Minibinder design review: aspartate kinase

The target is aspartate kinase from Candidatus Saccharibacteria, possibly a single domain of it: MRHGIINYSSLARRIKPDIEHDVGERVSVEAITIALNRVAKTLTDQDAVDYSAYLGEVSVQSGLGVLTIPQSETSMDQFFTAAKRLHEQNEYMVYTRGLWYTALIGRTEVIDELETALQGTVTSRDIVGITVKLRIGHLPVPGVCAYVLQILANRGINLVEVTSSHNELTVFVHNNRTSEAVALLVMND

The starting design is a 67-residue minibinder: SRRSRRRLLRYLLRELRRQFRERVDMSAIRHVELEDGSFTITFRARVSPETARIAIEIAQEVARELS

Backbone model:
Amino acid sequence: MRHGIINYSSLARRIKPDIEHDVGERVSVEAITIALNRVAKTLTDQDAVDYSAYLGEVSVQSGLGVLTIPQSETSMDQFFTAAKRLHEQNEYMVYTRGLWYTALIGRTEVIDELETALQGTVTSRDIVGITVKLRIGHLPVPGVCAYVLQILANRGINLVEVTSSHNELTVFVHNNRTSEAVALLVMND
Amino acid sequence: SRRSRRRLLRYLLRELRRQFRERVDMSAIRHVELEDGSFTITFRARVSPETARIAIEIAQEVARELS
């Protein structure tokens, strides 16, 4: 379809009976030809986007884990007190407050200490944060973040957590998949 | 002794950091910290996949030696 030598009118004639069966009414070859040309243009436009051009510097932080915290009033008050202390200590800290859970990602030593204090559960250890700086201009381009996730998924690299803010996307992977993941993310094809 | 052990660990860390700098193209790296059991590496834009893979693998090796 995307080779540029396809005769769309010939293809339209071949598939016309199947199209009419599916839609339950007659459809002209000309209408099908126009639809095929539109689909082919969409595929060509997708192939023309170089998503890797929006990926800037990559930073890697190892030795992390994930602590999941219940969202009771008491636990959340304790969490924000701990978060202020971590900030004052310049500790690595990423957190998400969702509808039902709050997760803190930090150095394994830190989250182990906080597990009991915050009545949480450490759900992952020995993970690595891989942060990609996204170039300005990516926001109006659909699929930049999805591209990053897809190239990792295509290689069977499990994503433990994913976070994003503004021009920054972080994926968290297990330590033993880190070198492969980073190599994929710095690849410019 | 405890003092002798700490001195040995400092020499080991220094040697492992030196080996990292010898084996990794440092022109591709903006920042690196190699610590006991962990590391941080920031790559410059346009780092090659091979250089990035090698740097990560060496940093992981260093982190294991220190842990």

All structures and effects on binding described here are computed predictions, not measurements.

In trial 1, I41V/E57D is predicted to match the template, meaning the best design so far, here the starting one. Binder V41 keeps the backbone hydrogen bond to target V60, and binder D57 still hydrogen-bonds to target S179, though it no longer packs there. Binder P49 also loses contact with target M187. The shorter side chains may be tolerated because the hydrogen bonds survive. A tie leaves the template unchanged.

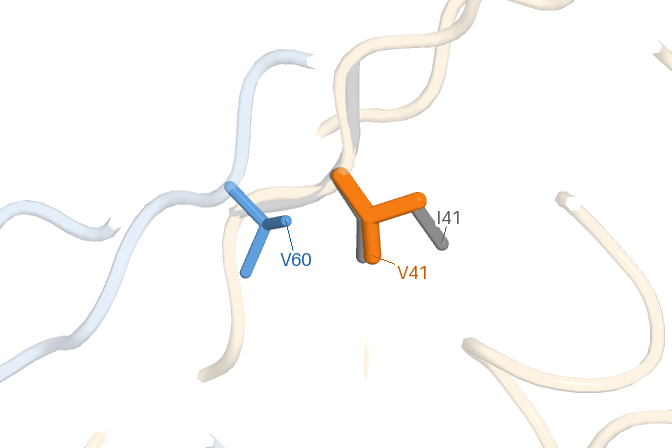
Binder swap I41V beside target V60, with the old side chain gray, the new one orange and the target blue. Here and below, any dashes link polar atoms that lie close in one sampled model; the text counts only contacts that most of the models share.

Trial 2 gives the binder R44S/R53E, and it is expected to bind worse. Binder position 44 only grazes target E57 either way, while binder E53 settles against target S179 and A183, which the arginine merely brushed. Some packing is gained elsewhere, but binder R30 stops packing against target E57 and binder T40 loses its hydrogen bond to target Q61. Those losses may outweigh the gains, and both swaps are dropped.

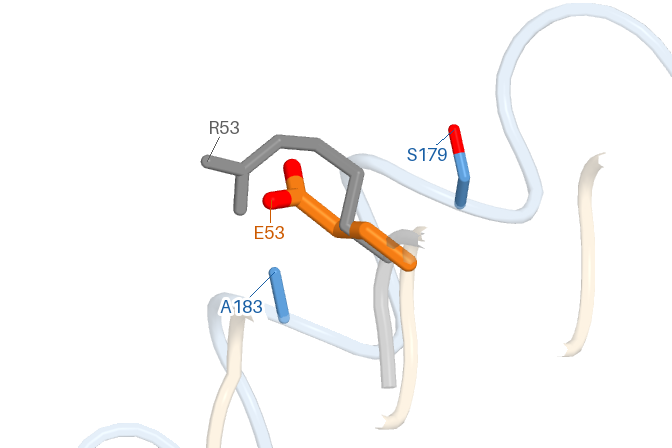
Binder swap R53E beside target S179 and A183.

In trial 3, with G37D/T42I, predicted engagement of the target stays about level. Binder I42 still rests on target S59 but has no hydroxyl to hydrogen-bond with it, and binder D37 brings a negative charge near target E109. New packing between binder F43 and target V60 may offset these costs. The template stands.

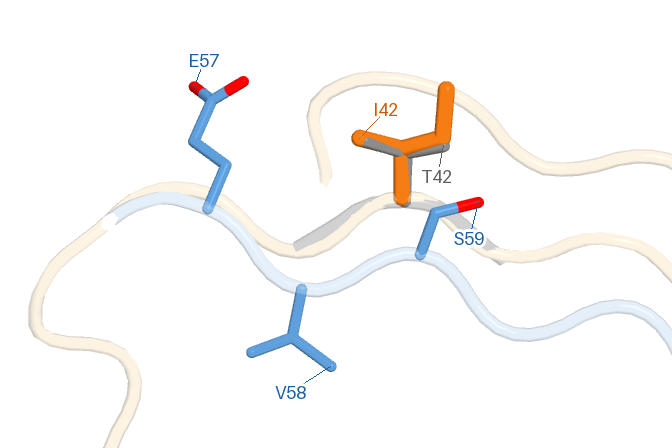
Binder swap T42I beside target E57, V58 and S59.

Given F39Y/F43L, the trial 4 variant is expected to fall short of the template. Binder Y39 retains the phenylalanine's contacts with target V60 and S62. Binder L43 keeps its backbone bond to target V58 but no longer reaches target V182, and packing against target V186 passes from binder V47 to A52. The missing ring at 43 is a plausible cause, though the pair does not isolate it.

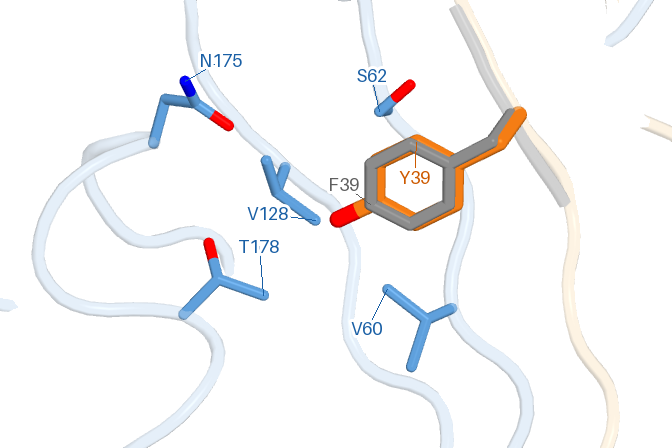
Binder swap F39Y among target V60, S62, V128, N175 and T178.

Trial 5, I41V/T42N, ties with the template in predicted binding and is not kept. Binder V41 again holds the backbone bond to target V60, and binder N42 hydrogen-bonds to target S59 without threonine's packing. Binder F43, A52 and R53 gain packing elsewhere. This stretch of the binder's second strand seems to accept modest side-chain changes.

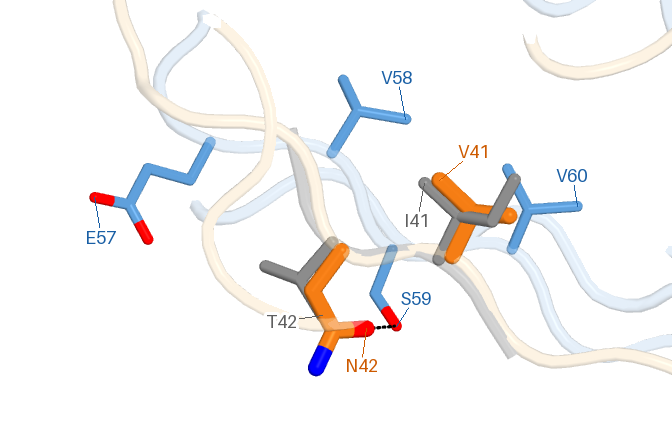
Binder swaps I41V/T42N opposite target E57, V58, S59 and V60.

With S38G/R46K in trial 6, the binder is predicted to bind better. Binder S38 lightly touches target S62 and G63, whereas glycine brushes only S62. Binder position 46 has no lasting contact before or after, and binder F39 loses its packing against target V60. The contacts do not explain the gain. Both swaps enter the template.

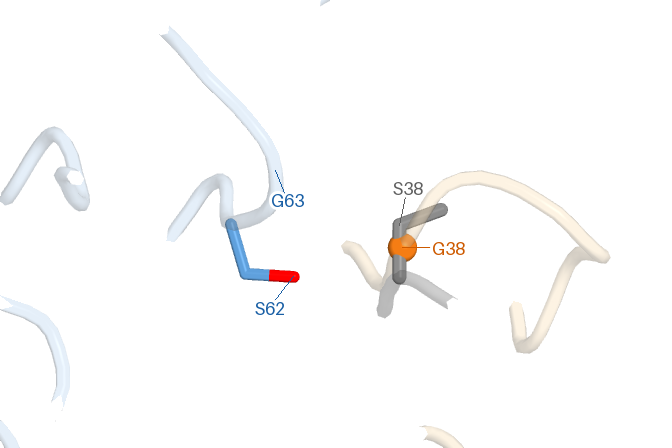
Binder swap S38G beside target S62 and G63.

In trial 7, with F43N/V47L, predicted engagement falls sharply. In the template, binder F43 pairs with the backbone of target V58 and leans on target V182, while binder V47 covers target V186. The variant cannot be placed reliably, so its contacts are unknown. A small polar asparagine probably suits this nonpolar patch poorly, although the bulkier leucine may contribute.

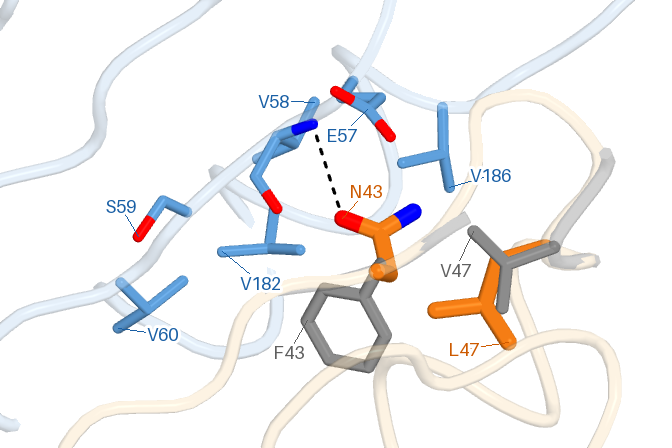
Binder swaps F43N/V47L with target E57 through V60, V182 and V186.

Given R53P/I56D, the trial 8 variant is expected to fall far short of the template. Binder I56 ordinarily nestles among target V60, T178, S179 and V182, while binder R53 skims the target helix. Again no dependable binding arrangement emerges. Aspartate would put a charge in a largely nonpolar site, and proline could distort the binder's second helix. Either might account for the loss.

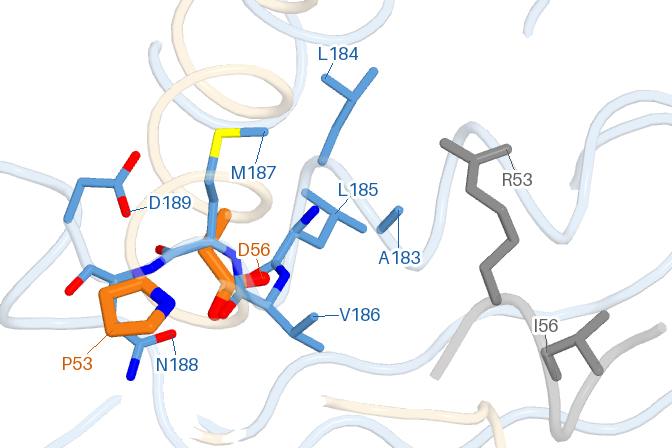
Binder swaps R53P/I56D, laid onto the template's pose, with target A183 through D189.

Trial 9, S48G/Q60R, is predicted to underperform the template by a wide margin. Binder position 48 only grazes target V186 in both designs. Binder R60 hydrogen-bonds to target N175 and packs against it, but lacks glutamine's bond to that residue's backbone. The bond from binder T40 to target Q61 also disappears. These lost bonds may matter, as may a loop loosened by glycine.

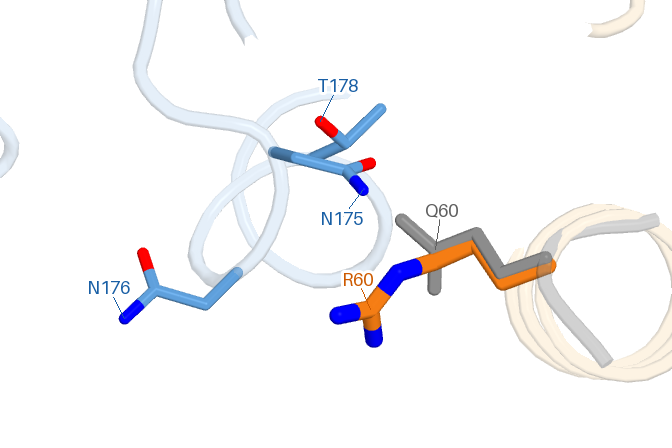
Binder swap Q60R beside target N175, N176 and T178.

When trial 10 gives the binder F43W/P49M, it is expected to bind worse. Binder W43 keeps the backbone bond and the contact with target V182, and adds packing against target V58 and V60. Binder M49 stays on target A183 and V186 while trading M187 for N188. The contacts offer no clear reason for the decline. Tryptophan may crowd the site, or proline's rigidity may help the binder helix.

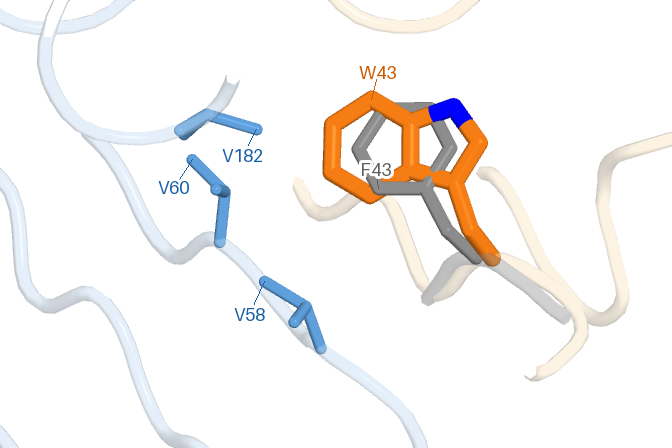
Binder swap F43W among target V58, V60 and V182.

In trial 11, with T42W/Q60N, modelled engagement weakens. Binder W42 lies against target S59 without hydrogen-bonding to it, and the shorter binder N60 bonds to target N175 but misses its backbone. Packing elsewhere shifts in both directions. Since trial 3 tolerates losing the same S59 bond, suspicion falls on position 60 or on tryptophan's bulk.

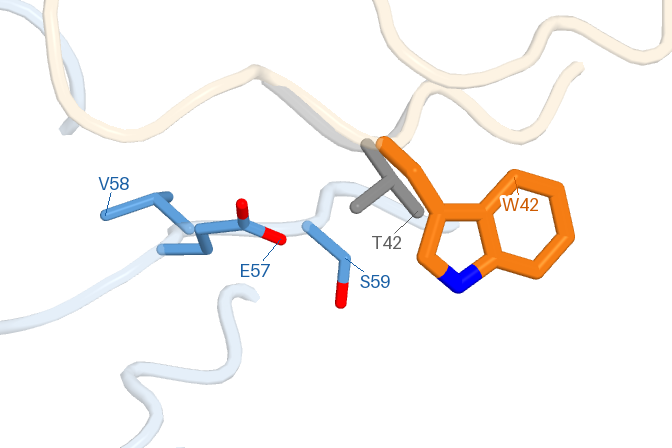
Binder swap T42W beside target E57, V58 and S59.

Given F43Q/Q60M, the trial 12 variant is expected to trail far behind the template. Binder Q43 preserves the backbone bond to target V58 but gives up packing against target V182. Binder M60 touches target N175 and T178 but makes none of glutamine's hydrogen bonds. A polar group now faces a nonpolar patch and a nonpolar group faces a polar site, and gains elsewhere apparently cannot compensate.

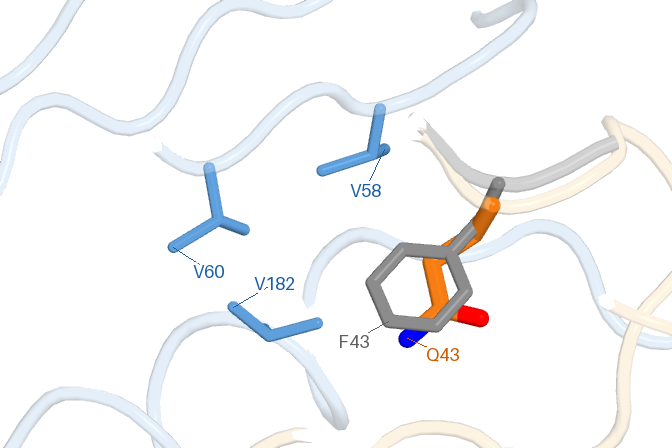
Binder swap F43Q among target V58, V60 and V182.

Trial 13, R30K/R53T, is predicted to outperform the template. Binder K30 preserves both the packing and the salt bridge with target E57, and binder T53 only skims target S179 and A183. Packing against target V60 passes from binder I56 to F39, binder A45 meets target G56, and binder D36 comes near the like charge of target E109. The smaller side chains may let the binder seat more comfortably, but neither can be credited alone. Both join the template.

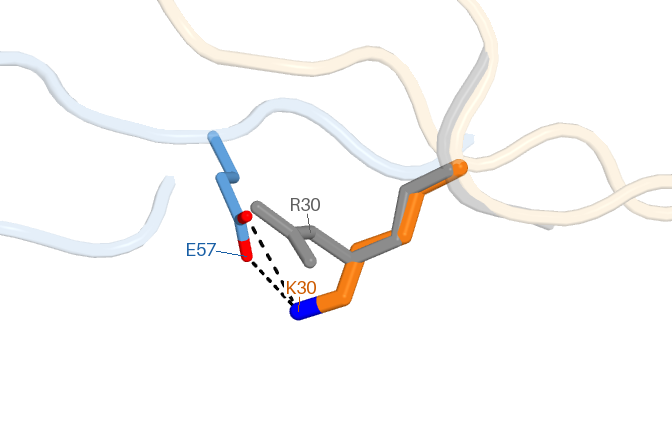
Binder swap R30K beside target E57.

With S48T/T53R in trial 14, the binder is predicted to bind worse. Binder T48 grazes target V186 as serine does, and the restored binder R53 brushes only target S179. Binder I56 regains target V60 and binder D36 no longer sits close to target E109, undoing part of the previous shift. This fits a preference for threonine over arginine at 53, though S48T could also be responsible.

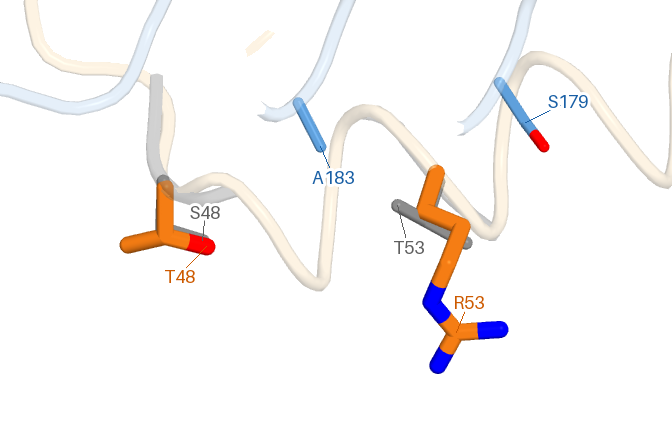
Binder swaps S48T/T53R with target S179 and A183.

In trial 15, with I41L/A45P, predicted engagement is essentially unchanged. Binder L41 keeps the backbone pairing with target V60 but loses a backbone hydrogen bond to target S59. Binder P45 rests on target E57, where alanine rests on target G56. The preserved pairing may again explain the tolerance. Neither swap is kept.

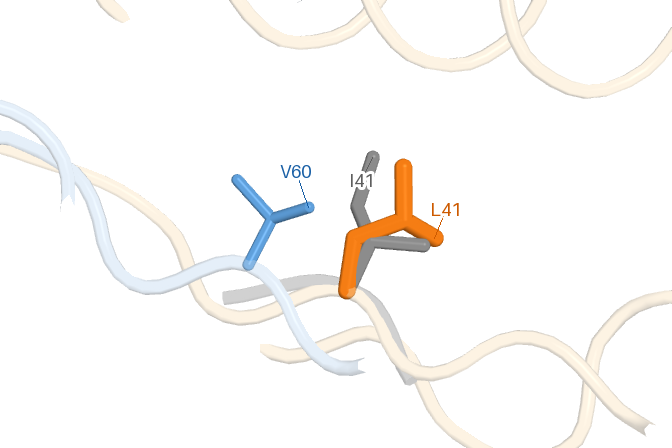
Binder swap I41L beside target V60.

The best design overall comes from trial 13 and carries R30K/S38G/R46K/R53T. It is predicted to bind better than the start, and its interface is modelled with confidence.

Its sequence is: SRRSRRRLLRYLLRELRRQFRERVDMSAIKHVELEDGGFTITFRAKVSPETATIAIEIAQEVARELS

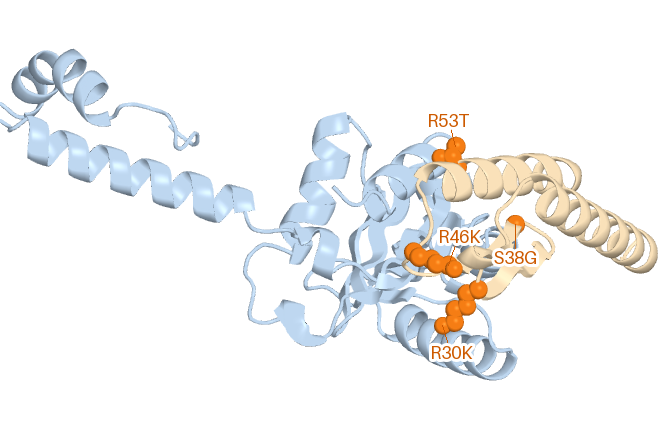
The whole final complex, with the target pale blue, the binder pale orange and the side chains that differ from the start as orange spheres.

The predictions favor a binder that pairs a strand with target V58 through S62 and lays a helix against target T178 through V186. Binder positions 39, 41 and 43 supply the backbone pairing. Position 41 accepts isoleucine, valine or leucine, and position 42 accepts threonine, asparagine or isoleucine. Phenylalanine is the safest choice at 43, since every variant replacing it fares worse, the polar ones most severely. Nonpolar binder V47, P49 and I56 cover the target helix, while binder F39 rests on target V60 and S62.

Around this core, the predictions favor glutamine at binder 60, the only residue tried there that hydrogen-bonds to the backbone of target N175. They also support keeping a positive side chain at binder 30 opposite target E57, binder T40 bonded to target Q61, and binder G38, K46 and T53. Avoid polar residues at binder 43, and treat a charge at 56, proline at 53 and replacements for S48 as risks. Every swap comes paired, so these single-position preferences are inferences. The predicted gains come from conservative or peripheral swaps that leave the core residues in place.